User: The target is a DUF59 domain-containing protein from a Candidatus Bathyarchaeota archaeon.

Target sequence: MFLQTRWFEAYRQEYMRPEKNMRGGEESMSMEYDVLSKAREAASGVVDPEIGLTLGELNLIKDVRREDDSIVVEFIATTPFCPLGEVLALMVRDAVKEAVKGEKVLVYIRKHLNEEGINERVNRDQ

Starting binder sequence: SEERRLELERRKDELLRMRRRARRNLARAKKKGDDAAAEQAVVDALLKEFLAHRKEMIEWSDSQ

Predicted complex (target, then binder):
Amino acid sequence: MFLQTRWFEAYRQEYMRPEKNMRGGEESMSMEYDVLSKAREAASGVVDPEIGLTLGELNLIKDVRREDDSIVVEFIATTPFCPLGEVLALMVRDAVKEAVKGEKVLVYIRKHLNEEGINERVNRDQ
Amino acid sequence: SEERRLELERRKDELLRMRRRARRNLARAKKKGDDAAAEQAVVDALLKEFLAHRKEMIEWSDSQ
């Protein structure tokens, strides 16, 4: 097991030039990755008020992705019958919007008996 | 069935109540400066039971 410093320097000079790579498609992809990472971190940090643990600790963040001009967050309800499902979805939306200001944010709760109504109301006015 | 859903919900509420009580016991032990390992273990065990029960609730929901 050896660090291939020589090949890494050659690779770096060919593919990872700071200015050229950062100004082309790689810079745009890196910034998008940072935005999605911030969104995931924010959603993961939301605390479920009944359990007192974050959605990340409960492993309930299903997906965070870009769709068109929106950041989409999907998370799984803490239980299918959770009476606070809509409150939780609003908390996720607000946390993500604060973390990635200027982005349109859509939030979808999954595995909840009332998910269609909740998702419609939470994403209304966007 | 409706009867099964209510059973699952009652057990969920029971586990969450037990865990809230266990967390209060843990907080009291820590404030007194006591070794709180036993209280922490109860809190952790109740979380594990809740997560197992949640899995059952999701499986039931998916089968409907």

Nothing here is measured: all structures and effects on binding are computed predictions.

The first variant changes the binder's leucine 8 to isoleucine and arginine 54 to glutamate. What happens?

Model: In the starting design, our baseline, Leu8 rests against the target's Phe81, while Arg54 hydrogen-bonds to the backbone of target Ala77 and Thr78 and lies against Thr78. Predicted binding is greatly reduced, with no reliable pose. Glutamate cannot donate hydrogen bonds as arginine does, a plausible cause, though the two mutations are not separated.

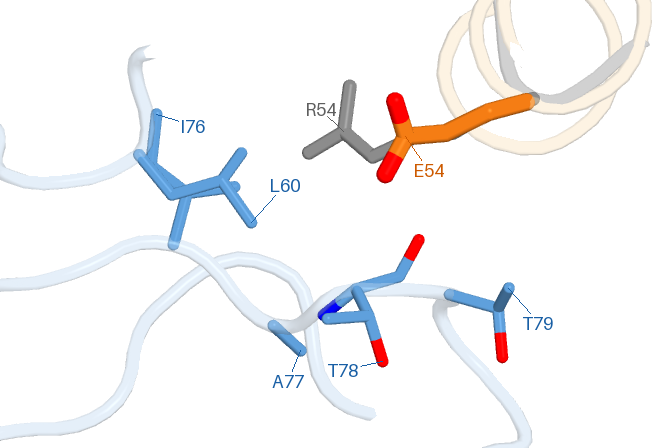
Arginine 54 to glutamate, overlaid on the baseline pose near target Ala77, Thr78 and Thr79, with the old side chain gray, the new one orange and target residues blue. Only one of the repeated predictions is pictured each time, with dashes for its possible hydrogen bonds; the text counts only contacts that most of the models share.

User: What about alanine 36 to glycine with alanine 52 to glutamate?

Model: The binder's Ala36 is in a loop and Ala52 in its second helix, and neither has a lasting contact with the target. Predicted binding is essentially unchanged. The new residues also stay clear of the target, which probably explains the tolerance. Neither mutation is carried forward.

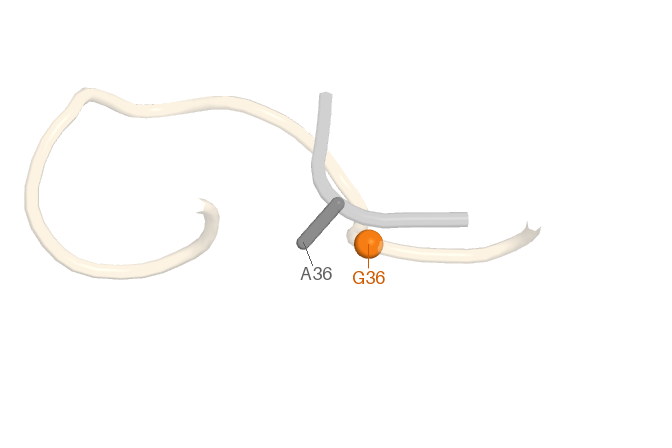
Alanine 36 to glycine, with no target residue near enough to be drawn.

User: How does phenylalanine 50 to glutamine fare?

Model: Phe50, on the binder's second helix, packs against the target's Ile51 and Thr79. The mutation is expected to reduce affinity, and the binder's placement becomes uncertain. A flexible, polar amide is probably a poor substitute for a flat, nonpolar ring against the isoleucine and the threonine's methyl group.

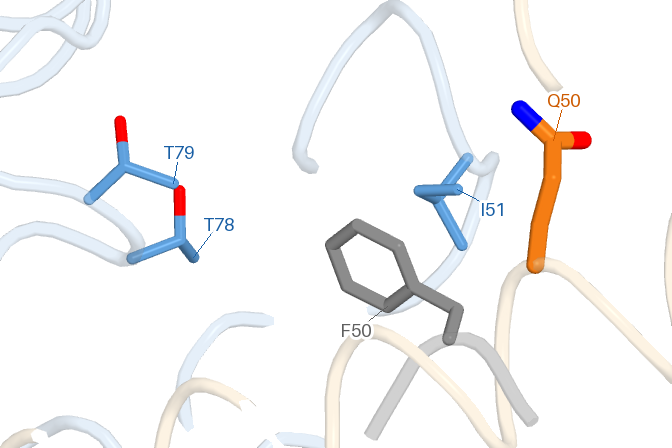
Phenylalanine 50 to glutamine beside target Ile51, Thr78 and Thr79.

User: And phenylalanine 50 to lysine?

Model: This removes the same ring from target Ile51 and Thr79. The predicted effect is strongly negative, and no dependable binding arrangement emerges. Lysine has a hydrocarbon stem, but it ends in a charge that is likely costly to bury on this patch.

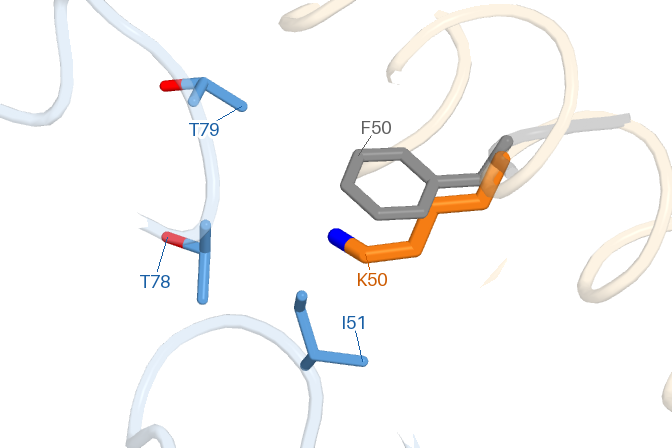
Phenylalanine 50 to lysine, overlaid on the baseline pose near target Ile51, Thr78 and Thr79.

User: What if arginine 5 goes to tyrosine and lysine 12 to alanine?

Model: Both are on the binder's first helix, where Arg5 leans on target Phe81 and Lys12 on target Thr79. The modelled interface deteriorates, leaving the new contacts uncertain. Alanine may be too short to reach Thr79, and a rigid tyrosine may not follow arginine's path along Phe81. Either change could be responsible.

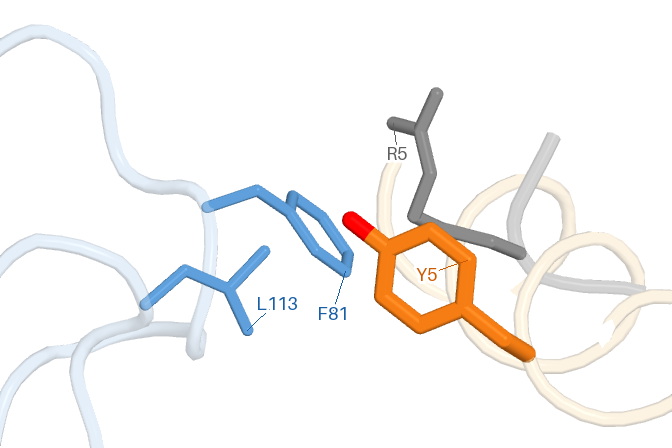
Arginine 5 to tyrosine near target Phe81 and Leu113.

User: What does leucine 16 to glycine do?

Model: Leu16, further along the binder's first helix, sits against the target's Glu50. Predicted binding is reduced, and the model settles on no clear pose. Glycine offers no side chain for packing and tends to loosen helices, so both the contact and its support may suffer.

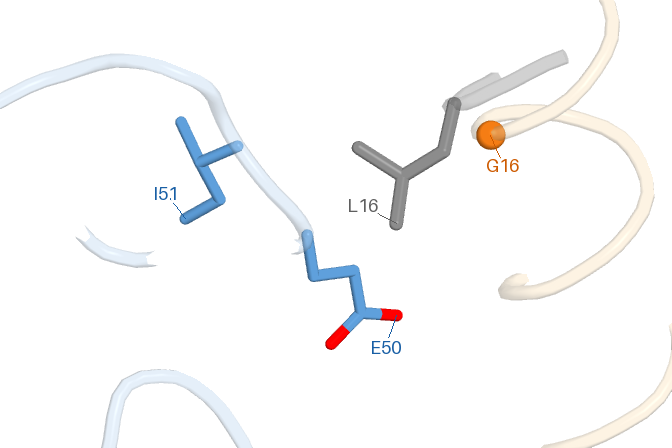
Leucine 16 to glycine near target Glu50 and Ile51.

User: Take phenylalanine 50 to tyrosine together with aspartate 62 to asparagine. What is predicted?

Model: The binder's Phe50 covers target Ile51 and Thr79, and its Asp62, near the end of the second helix, forms a salt bridge with target Lys111. The pair is expected to reduce affinity, and the docking is unreliable. Tyrosine brings a hydroxyl to a largely nonpolar contact, while asparagine lacks the charge for a salt bridge. Their separate costs are unknown.

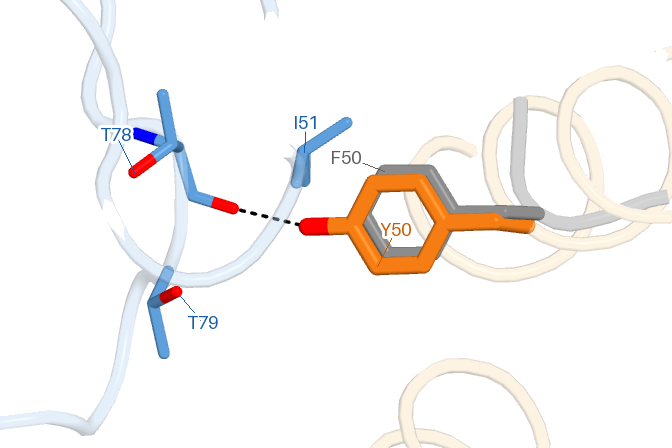
Phenylalanine 50 to tyrosine beside target Ile51, Thr78 and Thr79.

User: How about arginine 54 to isoleucine on its own?

Model: The binder's Arg54 reaches the backbone of target Ala77 and Thr78. Without it, predicted binding falls sharply and no convincing pose remains. This single mutation shows that the position matters in the model. Isoleucine, like the earlier glutamate, has neither arginine's length nor its hydrogen-bond donors, which suggests that the target's backbone needs a polar partner able to reach it.

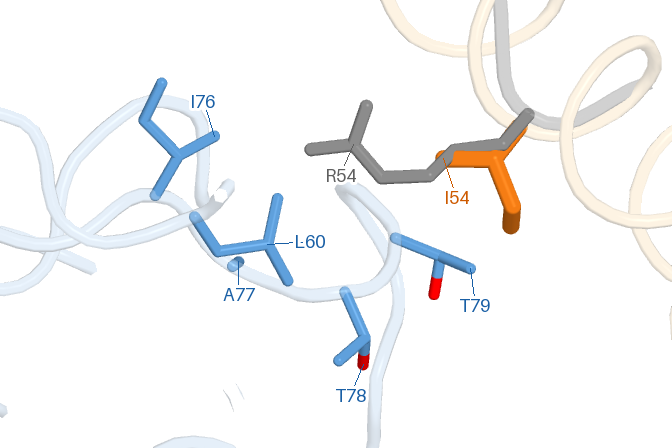
Arginine 54 to isoleucine, overlaid on the baseline pose near target Ala77, Thr78 and Thr79.

User: What comes of glutamate 9 to alanine plus phenylalanine 50 to alanine?

Model: The binder's Glu9 lies against target Phe81, and its Phe50 against target Ile51 and Thr79. The modelled interface deteriorates severely, and the binder has no well-defined position. Losing the ring could be enough, given the other substitutions at position 50, so this says little about position 9.

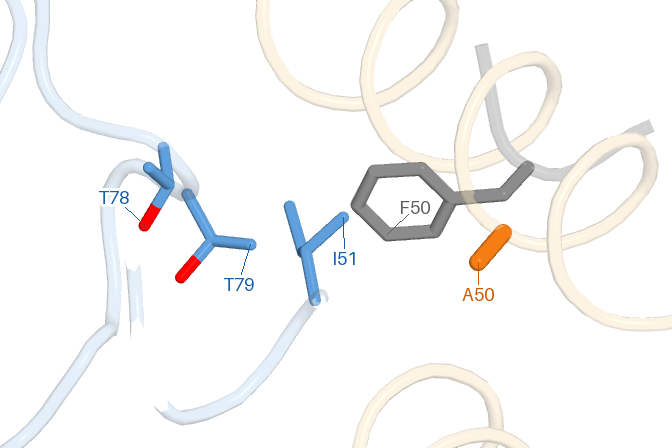
Phenylalanine 50 to alanine near target Ile51, Thr78 and Thr79.

User: And phenylalanine 50 to tryptophan with arginine 54 to tyrosine?

Model: These binder residues are one helical turn apart, Phe50 meeting target Ile51 and Thr79, and Arg54 bonding to the backbone of target Ala77 and Thr78. The predicted effect is heavily negative, without a trustworthy pose. Two bulky rings may crowd each other, and tyrosine is unlikely to reproduce arginine's hydrogen bonds. Tryptophan cannot be judged separately here.

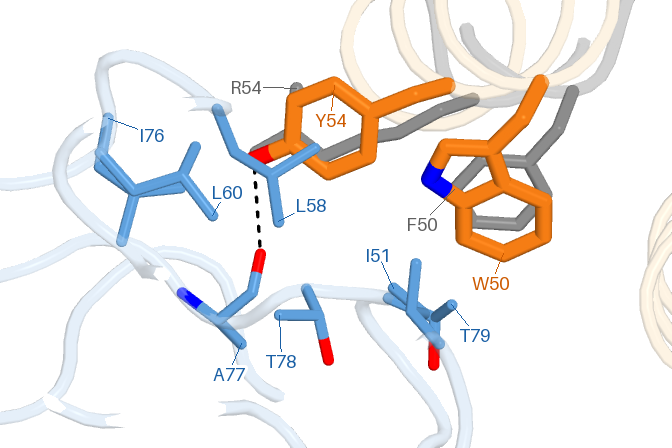
Phenylalanine 50 to tryptophan and arginine 54 to tyrosine, with target residues including Ile51, Ala77, Thr78 and Thr79.

User: What happens with leucine 16 to isoleucine?

Model: The binder's Leu16 packs against target Glu50. Predicted binding stays about the same. Ile16 keeps that contact, and the binder's Arg23 gains a hydrogen bond to the backbone of target Ile51, with no evident net benefit. Set beside glycine, this suggests that a medium-sized nonpolar side chain serves here, whatever its branching. The baseline keeps leucine.

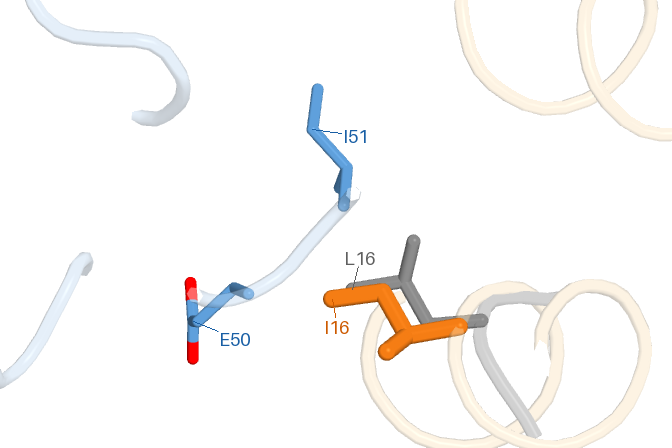
Leucine 16 to isoleucine beside target Glu50 and Ile51.

User: What about phenylalanine 50 to serine?

Model: The residue replaced is again the binder's ring against target Ile51 and Thr79. This variant is expected to reduce affinity greatly, and its pose is unresolved. Serine is both small and polar, so it probably leaves uncovered the surface that phenylalanine shields from water.

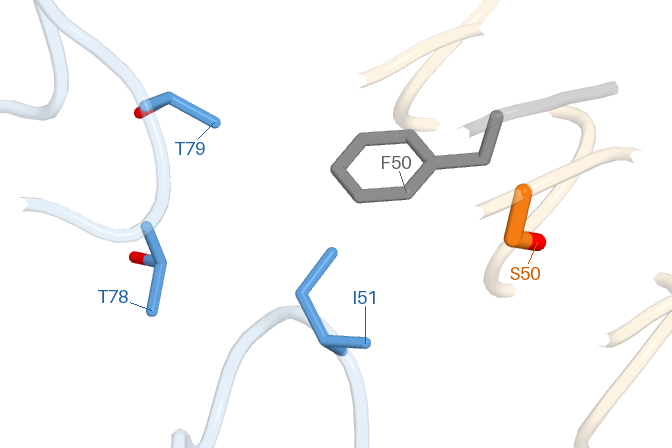
Phenylalanine 50 to serine near target Ile51, Thr78 and Thr79.

User: How does lysine 12 to glutamate turn out?

Model: The binder's Lys12 rests on target Thr79. The predicted effect is negative, with too uncertain a pose to read contacts from. Glutamate shortens the hydrocarbon stem and reverses the charge. The earlier alanine also lacks both length and positive charge, so either property might matter.

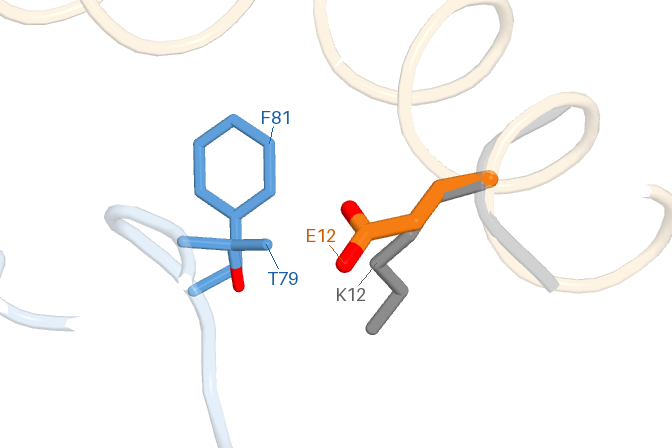
Lysine 12 to glutamate, overlaid on the baseline pose near target Thr79 and Phe81.

User: And arginine 5 to glutamate?

Model: The binder's Arg5 lies along target Phe81. Predicted binding is reduced, and the model cannot place the binder with confidence. Arginine's long stem and flat, positive tip often suit an aromatic ring. Neither glutamate nor the earlier tyrosine offers that combination, which may explain the loss.

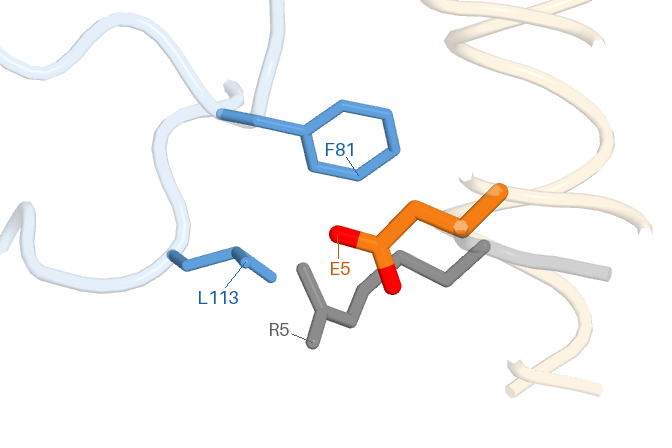
Arginine 5 to glutamate near target Phe81 and Leu113.

User: What is the effect of glutamate 9 to valine with isoleucine 58 to methionine?

Model: Glu9, on the binder's first helix, touches target Phe81, and Ile58, on its second, touches target Pro80. The modelled interface improves greatly. Val9 keeps the Phe81 contact, while Met58 spreads across target Thr79, Pro80 and Lys111. The binder's Arg54 stops packing against Thr78 but retains its hydrogen bonds.

Valine probably gives the ring a better nonpolar neighbor than a charged glutamate, and the longer, flexible methionine can reach more surface than isoleucine. Neither can be credited alone. Both mutations enter the new baseline.

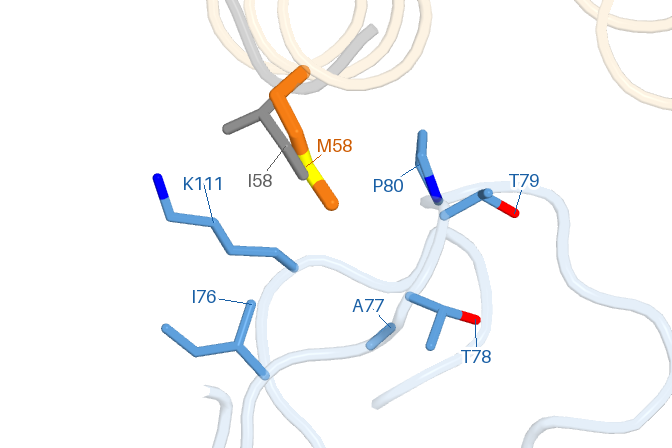
Isoleucine 58 to methionine among target residues including Thr79, Pro80 and Lys111.

User: On that baseline, what do leucine 16 to arginine and leucine 47 to tyrosine do?

Model: The binder's Leu16 meets target Glu50, and its Leu47, on the second helix, meets target Leu53. Predicted binding is much reduced. Yet Arg16 still packs against Glu50 and adds a salt bridge to it, Tyr47 still touches Leu53, and the binder's Arg23 gains a hydrogen bond to the backbone of target Ile51.

The contacts do not explain this loss. The larger, more polar residues may fit less comfortably, but which is at fault is unclear. An extra salt bridge does not guarantee a better prediction.

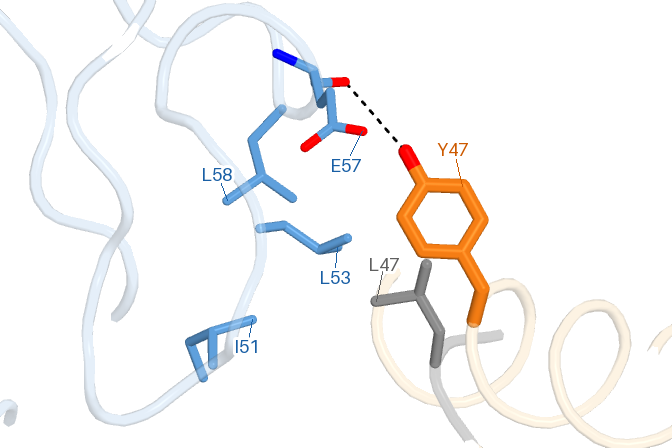
Leucine 47 to tyrosine near target Ile51, Leu53, Glu57 and Leu58.

User: What about methionine 57 to threonine?

Model: Met57, on the binder's second helix, spans target Thr79, Pro80 and Phe81. The modelled interface deteriorates markedly. Thr57 keeps Pro80 and Phe81 but misses Thr79, and the damage spreads: the binder's Phe50 and Met58 also lose Thr79, and its Leu8 loses Phe81. Methionine's long side chain seems to seat this target loop against both helices, which a short, branched, polar threonine may be unable to do.

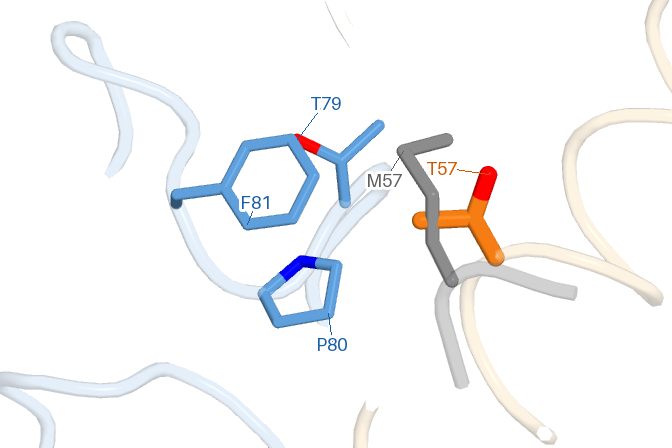
Methionine 57 to threonine beside target Thr79, Pro80 and Phe81.

User: How does phenylalanine 50 to glutamine behave with Val9 and Met58 present?

Model: In this baseline, the binder's Phe50 still lies against target Ile51 and Thr79. The predicted effect is strongly negative. Gln50 only grazes Ile51 and loses Thr79, and although the binder's Arg54 regains its packing against target Thr78, that does not compensate. This supports the inference that the position needs a broad nonpolar surface, even when other parts of the interface have improved.

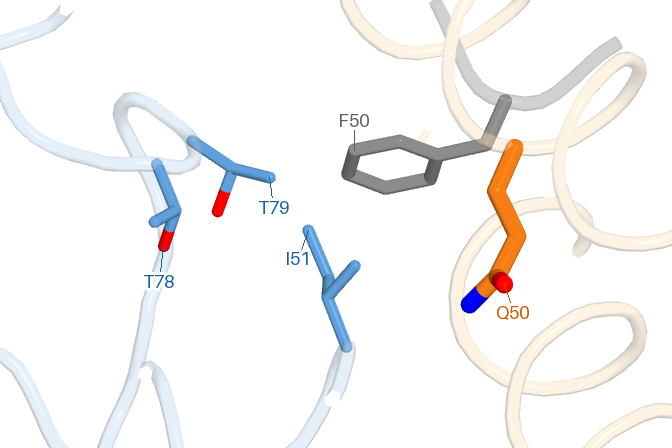
Phenylalanine 50 to glutamine near target Ile51, Thr78 and Thr79.

User: What does serine 61 to phenylalanine do?

Model: Ser61, near the end of the binder's second helix, touches only Pro80 on the target. The mutation is expected to enhance affinity. Phe61 keeps Pro80 and extends to target Lys111, His112 and Leu113, while the binder's neighboring Trp60 also gains Leu113. The ring likely covers surface that serine is too small to reach, bringing a second target loop further into the interface. The baseline takes on this mutation.

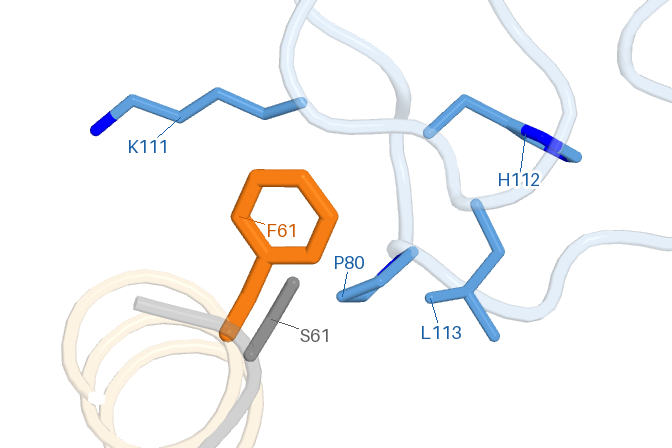
Serine 61 to phenylalanine beside target Pro80, Lys111, His112 and Leu113.

User: Which design is best overall?

Model: It is the one combining glutamate 9 to valine, isoleucine 58 to methionine and serine 61 to phenylalanine. Its predicted binding is greatly improved over the start, and its interface is modelled with confidence.

Final binder sequence: SEERRLELVRRKDELLRMRRRARRNLARAKKKGDDAAAEQAVVDALLKEFLAHRKEMMEWFDSQ

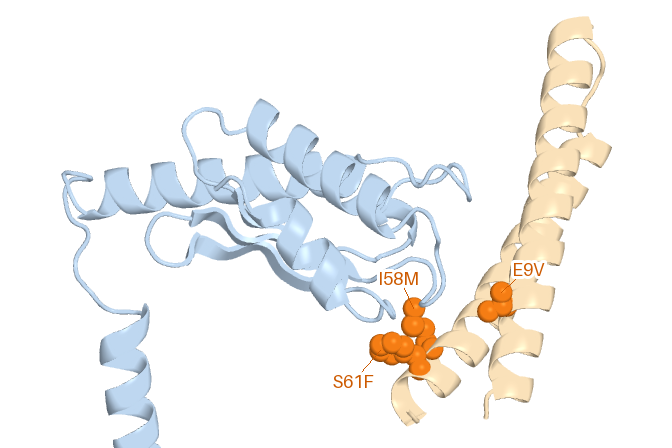
The final complex, with the target pale blue, the binder pale orange and the side chains that differ from the start as orange spheres.

User: What does this target want from a binder?

Model: The predictions favor two helices enclosing the target's Thr79, Pro80 and Phe81. On the binder's second helix, they favor phenylalanine at 50 against target Ile51 and Thr79, arginine at 54 for the backbone of target Ala77 and Thr78, and methionine at 57 across the loop. Large nonpolar residues extend that surface: the binder's Met58, Trp60 and especially Phe61 together reach the target's Lys111 to Leu113.

On the first helix, they favor the long, positive Arg5 and Lys12 beside target Phe81 and Thr79, and leucine or isoleucine at 16 against target Glu50. Nonpolar Leu8 and Val9 adjoin Phe81, though valine's benefit is seen only together with Met58. The best design also retains Leu47 against target Leu53, Arg19 bonded to the backbone of target Ile51, and Asp62 paired with target Lys111, none of which is varied alone.

The predictions argue against small, polar or charged replacements at binder position 50, giving up Arg54, threonine at 57, glycine at 16, glutamate at 5 or 12, and pairing Arg16 with Tyr47. They lean toward keeping these anchors and adding nonpolar contact around them.